# A minibinder against a Peronosporaceae serine carboxypeptidase

The starting design is a 69-residue minibinder that lays a helix, a loop and a strand against a peptidase S10 serine carboxypeptidase from Peronosporaceae. All structures and binding outcomes here are computed, not measured.

Target: MKTFERDVADLLNDGSIRVLIYNGDADVMCNWSGGLAWTRELEWKCQDEFNAAEEHAFVLAGQNNSPVGTVWTVGSLLTFVRVFNAGHFAPMDQPAVALEMINRFLKNEEL

Starting design: SKLEKFKKAAKVMAKAAGIEDEEEFLKGLVKQFEKQEKENPNAPLVLLPPENAPSYLGPQGVVFVLRPQ

A model of the two together, with the target as the first chain:
Amino acid sequence: MKTFERDVADLLNDGSIRVLIYNGDADVMCNWSGGLAWTRELEWKCQDEFNAAEEHAFVLAGQNNSPVGTVWTVGSLLTFVRVFNAGHFAPMDQPAVALEMINRFLKNEEL
Amino acid sequence: SKLEKFKKAAKVMAKAAGIEDEEEFLKGLVKQFEKQEKENPNAPLVLLPPENAPSYLGPQGVVFVLRPQ
Repeated sequence: MKTFERDVADLLNDGSIRVLIYNGDADVMCNWSGGLAWTRELEWKCQDEFNAAEEHAFVLAGQNNSPVGTVWTVGSLLTFVRVFNAGHFAPMDQPAVALEMINRFLKNEEL
Repeated sequence: SKLEKFKKAAKVMAKAAGIEDEEEFLKGLVKQFEKQEKENPNAPLVLLPPENAPSYLGPQGVVFVLRPQ
């Protein structure tokens, strides 16, 4: 557990690797708030900036009234996404949301 | 180097996905890396968890993207 967390922090500290972490909010195996807490506990050079970040609604194009998740992010390096109405296998439960999430992250576009 | 950073991220991914044979997993990913560098050297490198691998170390999914520059 601690070794994995240190490995992720080392990748973030490298500065050339961007990390997206996500949880479905209906996941009974891994609580999404625990996933966010885990992400906030990562000890890396921008930890304080990530922990100061305010959540933002994730909306699909043309659907501003129907958020599909919430996002915490710092610069272009670390992003955590709570995916609404998704269980343990979020890309299987919400394939359109997962596709858009990944595409925007790849293009370094705002979620 | 870009390859060494890719391998480091791939090892972290293997731990997250609970892959027992890391060497075989890395071998497949290195082949994918070489193909992408030949075809699209400026594209971001993306590591996605295997479709069947559960996340058991915290967050459900982790995606690593290496910057092309």

The binder's second strand and its flanking loops pair with the target backbone, joining Gly61, Val63, Val65 and Arg67 to target Tyr22, Leu20, Arg18 and Ser16. From this strand, Phe64 rests on target Leu11, Ile17 and Val19. The binder's first helix covers target Phe4 and Leu11, while its Lys5 and Lys15 form salt bridges with target Asp14 and Asp7. In the loop before the strand, Pro59 lies on target Ile21 and Trp38, and Gln60 reaches target His88.

## The helix and the paired strand

Carrying Val12 to Leu and Gly61 to Trp, the binder is predicted to be weaker than the starting design, which remains the running best. Val12 fits against target Phe4, Asp7 and Leu11, where leucine may be too long. The variant has no reliable placement, however, and neither mutation can be singled out.

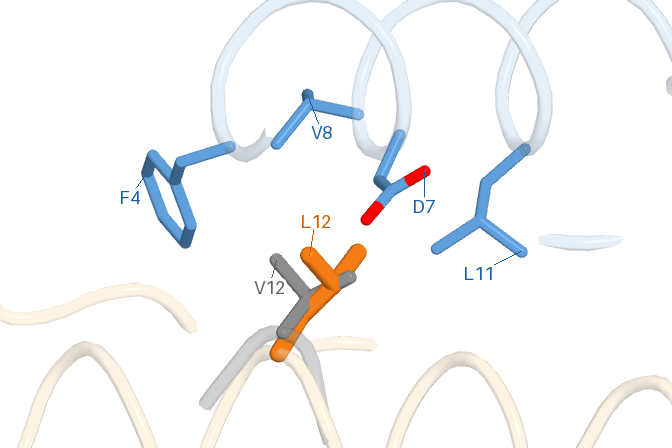
Binder Val12 to Leu, with the old side chain gray, the new one orange, and target Phe4, Asp7, Val8 and Leu11 blue. In every panel, a dashed line is a polar contact in that particular model; only those that persist from model to model count as bonds in the text.

In silico, Gln60 to Glu with Leu66 to Asp should lower affinity. No convincing complex emerges, but the original contacts suggest why. Gln60 hydrogen-bonds to target Asp27, which would repel glutamate, and Leu66 covers target Ile17, a poor partner for a charge.

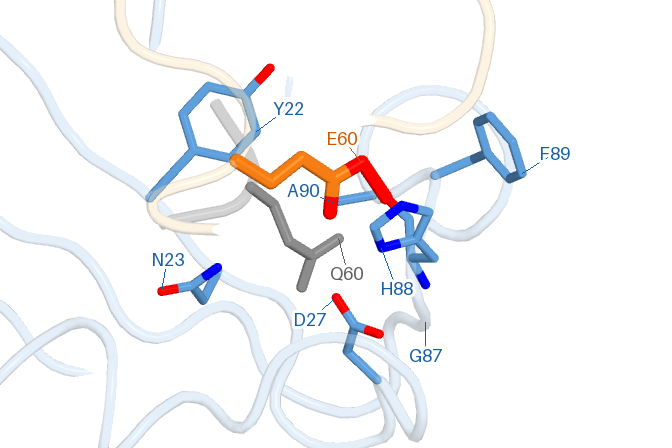
Binder Gln60 to Glu beside target Asn23, Asp27 and His88.

If Lys8 to Arg and Val63 to Trp are made, binding is expected to be poorer. Lys8 leans on target Leu11 and Val63 on target Leu20, while the new residues cannot be placed with confidence. Valine favors a strand, and a bulky indole may disturb the pairing.

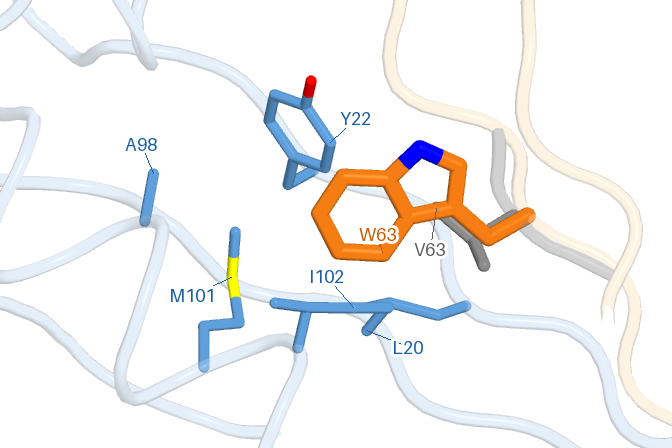
Binder Val63 to Trp near target Leu20, Tyr22 and Ile102.

For Lys8 to Leu with Phe64 to Trp, the predicted verdict is an impaired binder. Both original residues touch target Leu11, and how the variant docks is uncertain. Tryptophan may overfill the hydrophobic patch that holds Phe64.

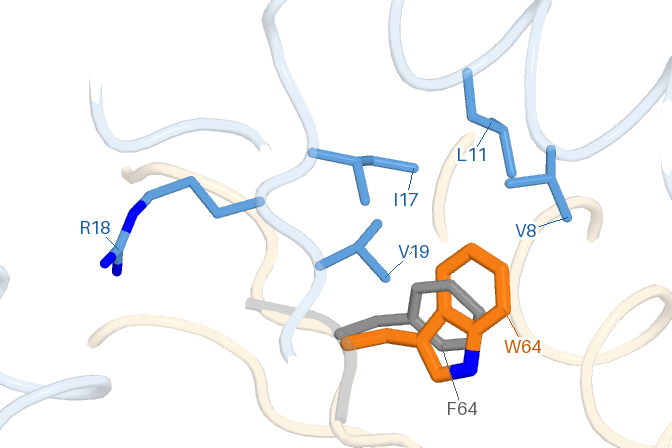
Binder Phe64 to Trp among target Val8, Leu11, Ile17 and Val19.

## The loop and the charged helix positions

Against the target, the variant with Pro59 to Phe and Gln60 to His is predicted to perform on par with the running best, and is not kept. Phe59 gives up proline's contacts with target Ile21 and Trp38 to graze Asn23 and Cys30. His60 loses glutamine's hydrogen bonds and only brushes target Tyr22. The contacts do not explain why this costs so little.

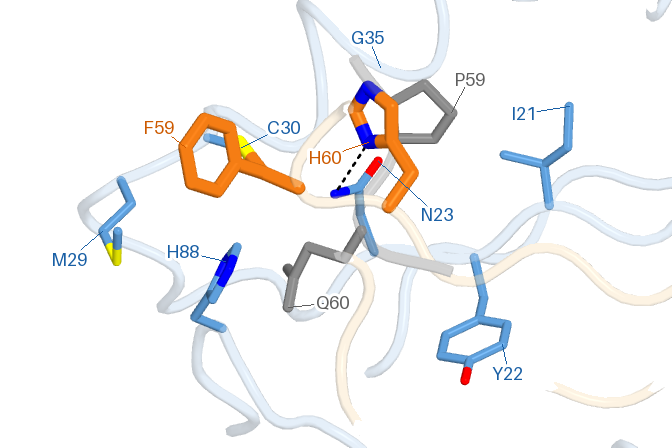
Binder Pro59 to Phe and Gln60 to His near target Ile21, Tyr22, Asn23 and Cys30.

With Lys5 to Leu and Lys8 to His, modelled binding is diminished, and no dependable arrangement is found. Leucine cannot reproduce the Lys5 salt bridge to target Asp14 or its hydrogen bond to Ser16. Histidine may also cover target Leu11 less well than lysine's flexible chain.

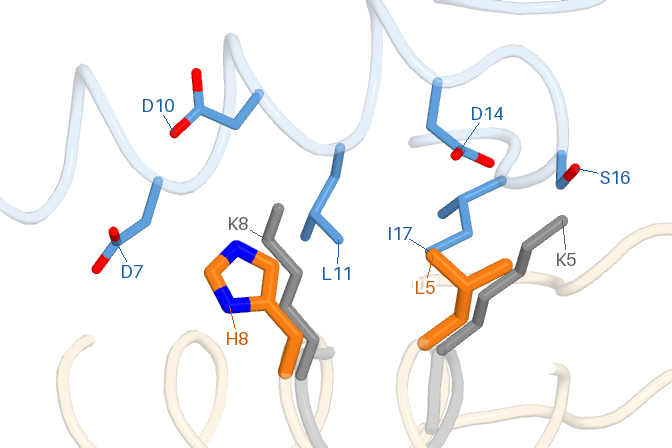
Binder Lys5 to Leu and Lys8 to His facing target Asp10, Leu11, Asp14 and Ser16.

Carrying Lys8 to Glu and Gln60 to Glu, the binder is predicted to be weaker than the running best. Its position is unresolved, but repulsion is plausible: binder position 8 faces an aspartate-rich target helix, and position 60 adjoins target Asp27.

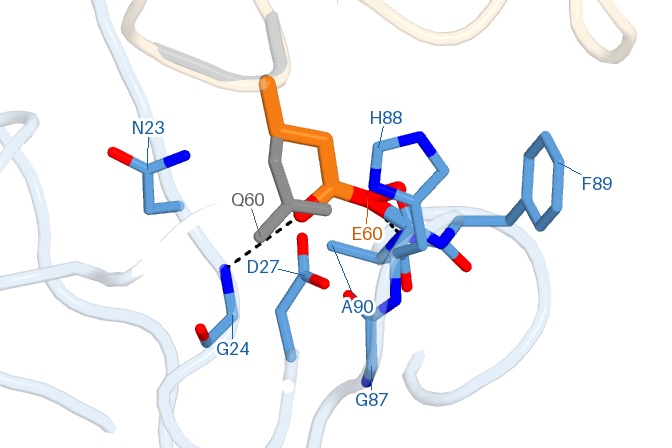
Binder Gln60 to Glu with target Asn23, Asp27, Gly87 and His88.

In silico, Lys2 to Arg with Glu34 to Leu should raise affinity greatly, and this variant becomes the running best. Neither position, in the first and second helices respectively, keeps a lasting contact with the target before or after. Binder Leu66 gains contact with target Ser16, while Lys5 loses its hydrogen bond there. These small shifts do not explain the gain, which might arise within the binder's own fold.

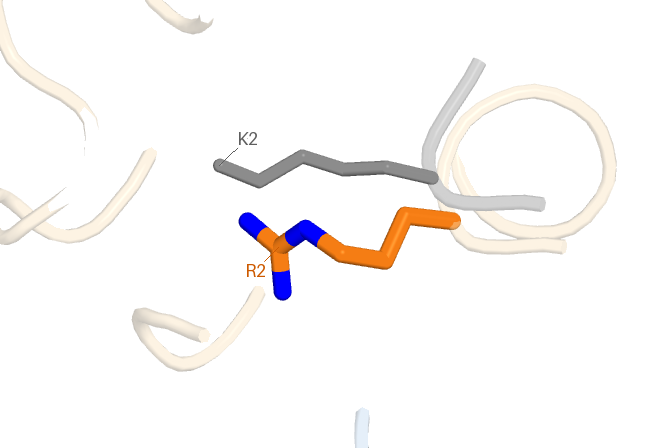
Binder Lys2 to Arg, with no target residue near enough to show.

## The loop beside target Trp38 and His88

If Pro59 to Val is made, predicted binding is far better, and the mutation is carried forward. Valine keeps proline's contacts with target Ile21 and Trp38 and adds Gly35. Elsewhere, binder Ala9 gains target Ile17, although Gln60 loses its backbone bond to target Tyr22. This step isolates the mutation, whose branched side chain and freer backbone may seat the loop more comfortably.

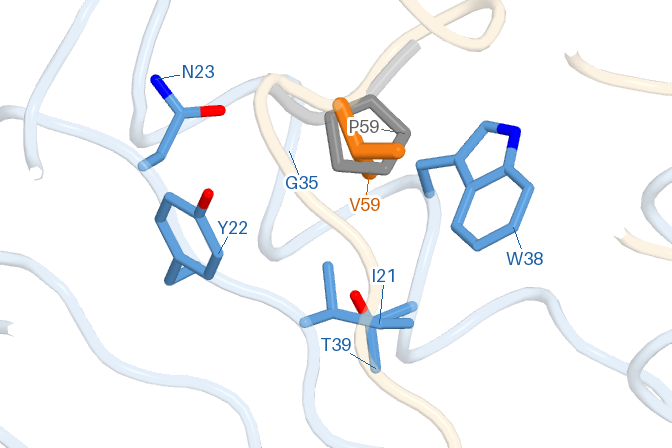
Binder Pro59 to Val beside target Ile21, Gly35 and Trp38.

For Gln60 to His with Gly61 to Trp, the computed verdict is an improved binder, the new running best. Trp61 retains glycine's backbone bond to target Tyr22 and spreads over Phe4, Ile21 and Trp38, as binder Val59 leaves target Ile21 and Gly35. His60 trades the hydrogen bond with target Asp27 for one with His88, and joins binder Tyr56 and Leu57 against target Phe89.

Greater hydrophobic burial is a likely reason, though the credit cannot be divided. Each mutation appears in an earlier, discarded pair, so its value seems to depend on the surrounding sequence.

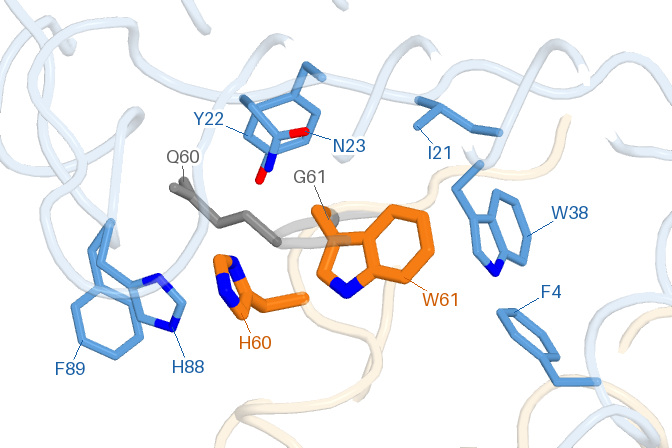
Binder Gln60 to His and Gly61 to Trp, with the old binder laid onto the new pose, near target Phe4, Trp38, His88 and Phe89.

## The strand and its flanking contacts

Against the target, the variant with Leu66 to Ile and Arg67 to Glu is predicted to perform far worse than the running best. Ile66 only skims target Ser16 and Ile17, which leucine covers. Glu67 gains a salt bridge with target Arg18 but loses arginine's hydrogen bonds to target Gly15 and Ser76. The charge pairing apparently cannot make up for these losses.

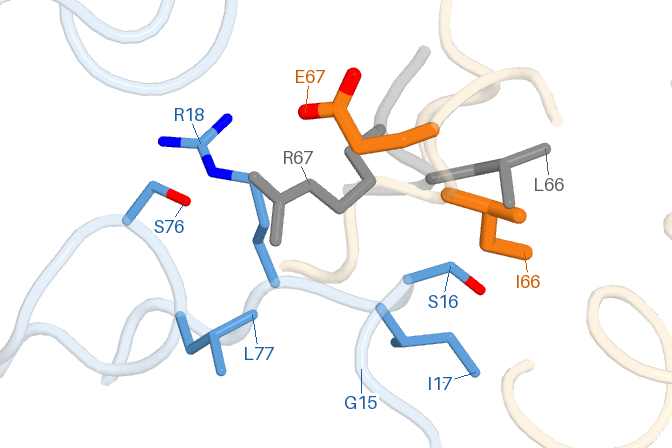
Binder Leu66 to Ile and Arg67 to Glu near target Ser16, Ile17, Arg18 and Ser76.

With Lys5 to Arg and Ala9 to Tyr, expected binding is sharply diminished, and the binder finds no clear seat. Arginine keeps the charge that pairs with target Asp14. Suspicion therefore leans toward tyrosine, which may not fit where Ala9 meets target Leu11 and Ile17.

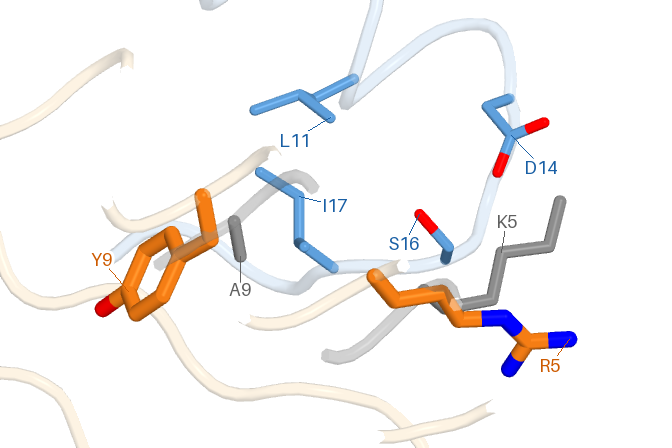
Binder Lys5 to Arg and Ala9 to Tyr facing target Leu11, Asp14, Ser16 and Ile17.

Carrying Trp61 to Gly and Phe64 to Met, the binder is expected to be weaker than the running best. Gly61 keeps the backbone bond but gives up target Phe4, Ile21 and Trp38. Met64 holds target Leu11 and Ile17 while losing Val8 and Val19. Both mutations remove hydrophobic contact, and either could contribute.

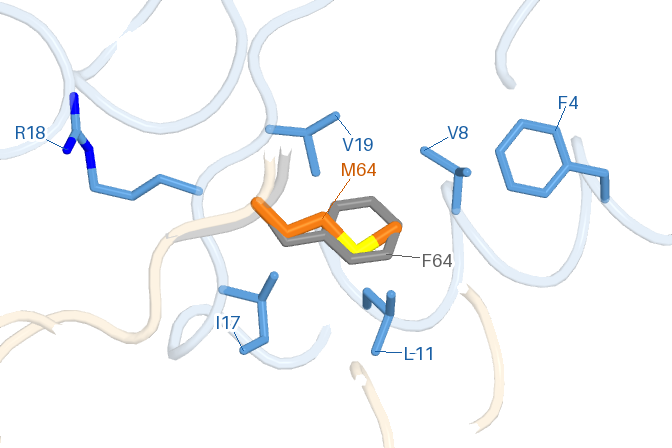
Binder Phe64 to Met among target Val8, Leu11, Ile17 and Val19.

In silico, Leu45 to Ile with Arg67 to Tyr should lower affinity severely. Position 45, on the binder's first strand, loses only a faint touch on target Leu106. Tyr67 hydrogen-bonds to target Arg18 but, like glutamate, misses Gly15 and Ser76. This again suggests that arginine's reach matters, although neither replacement is made alone.

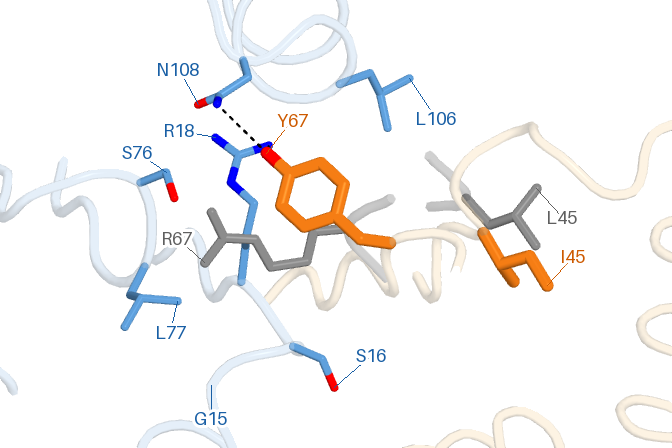
Binder Leu45 to Ile and Arg67 to Tyr with target Gly15, Arg18, Ser76 and Leu106.

## The hydrophobic patch and its rim

If His60 to Ile and Phe64 to Ser are made, binding is predicted to be much poorer. The binder shifts on the target, and Ile60 rests on target Tyr22 instead of His88 and Phe89. Ser64 makes a backbone bond to target Arg18 but replaces none of the ring's packing, presumably because it is small and polar.

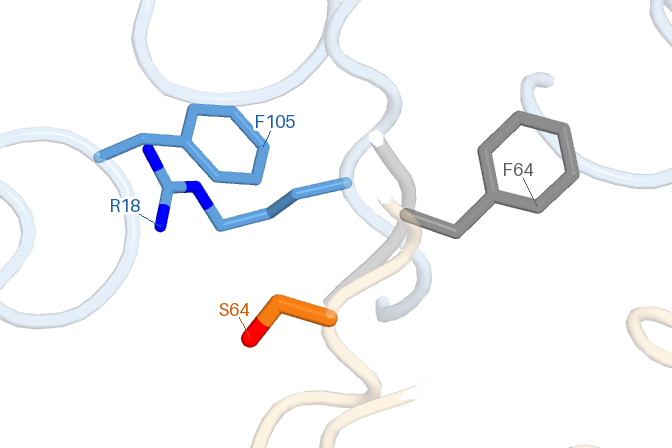
Binder Phe64 to Ser, with the old binder laid onto the new pose, near target Arg18 and Phe105.

For Phe64 to Leu alone, the predicted verdict is a greatly impaired binder. Leucine still meets target Leu11, Ile17 and Val19 but falls short of Val8, and binder Tyr56 and Leu57 lose target Phe89. Hydrophobicity alone seems insufficient here, and the ring's length and flat shape probably matter.

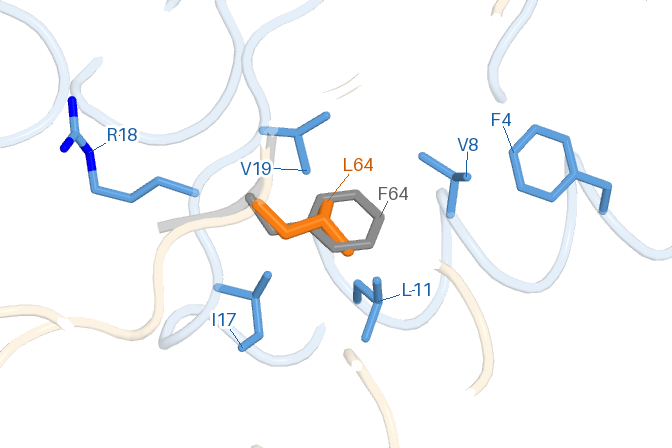
Binder Phe64 to Leu among target Val8, Leu11, Ile17 and Val19.

Against the target, the variant with Lys15 to Asp and Leu66 to Met is expected to perform far worse than the running best. Asp15 puts a negative charge beside target Asp7, probably turning a salt bridge into repulsion. Met66 keeps target Ile17 but loses Ser16, which may add to the cost.

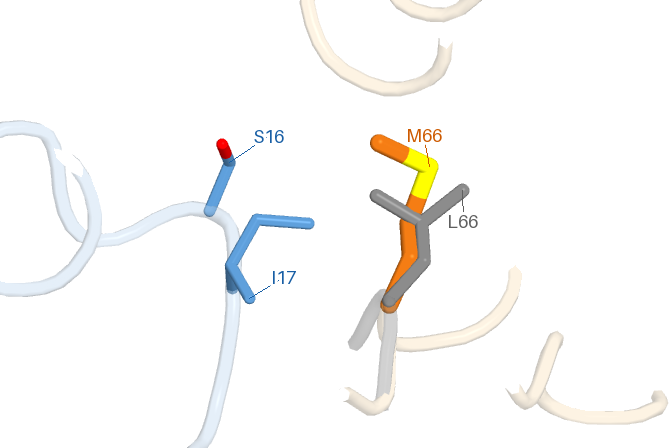
Binder Leu66 to Met beside target Ser16 and Ile17.

With Ala16 to Glu, modelled binding is greatly diminished. Glutamate lies against target Phe4 just as alanine does, but a carboxylate is probably costly to shield from water there. Binder Tyr56 and Leu57 also lose target Phe89, suggesting that the disturbance reaches the loop.

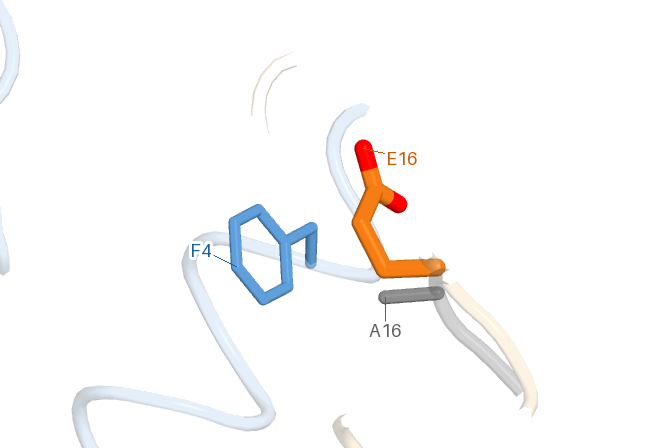
Binder Ala16 to Glu beside target Phe4.

## The whole interface

The best design overall carries Lys2 to Arg, Glu34 to Leu, Pro59 to Val, Gln60 to His and Gly61 to Trp. It is predicted to bind far better than the starting design, with a confidently modelled interface.

Final design: SRLEKFKKAAKVMAKAAGIEDEEEFLKGLVKQFLKQEKENPNAPLVLLPPENAPSYLGVHWVVFVLRPQ

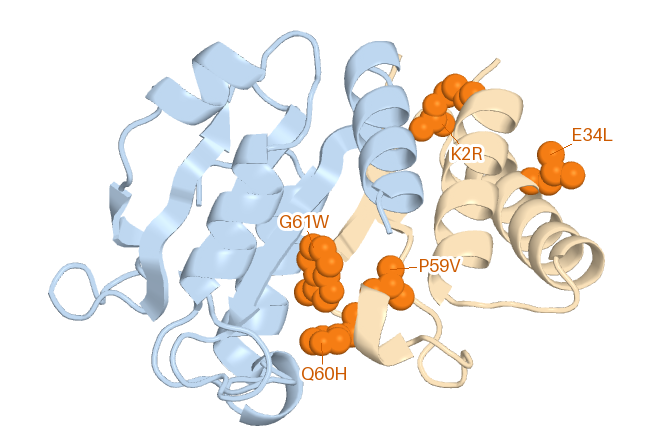
The final complex, with the target pale blue, the binder pale orange and the side chains that differ from the start as orange spheres.

The predictions favor a binder that pairs its backbone with the target from Ser16 to Tyr22 and places phenylalanine at position 64, over target Val8, Leu11, Ile17 and Val19. Leucine at 66 and arginine at 67 appear to secure the strand's end. In the loop, the predictions favor valine at 59, then histidine at 60 together with tryptophan at 61, engaging target His88, Phe89 and the surface around Trp38. The helix appears to need compact nonpolar residues at 9, 12 and 16, flanked by lysines at 5 and 15 opposite target aspartates. Binder Arg2 and Leu34 are favored as a pair, for reasons the contacts do not reveal.

The predictions disfavor glutamate at binder position 16 and leucine at 64. Less directly, since the evidence comes from paired mutations, they also argue against acidic residues at 8, 15, 60, 66 and 67, extra bulk at 9, 12 and 63, and the other replacements tried for Phe64.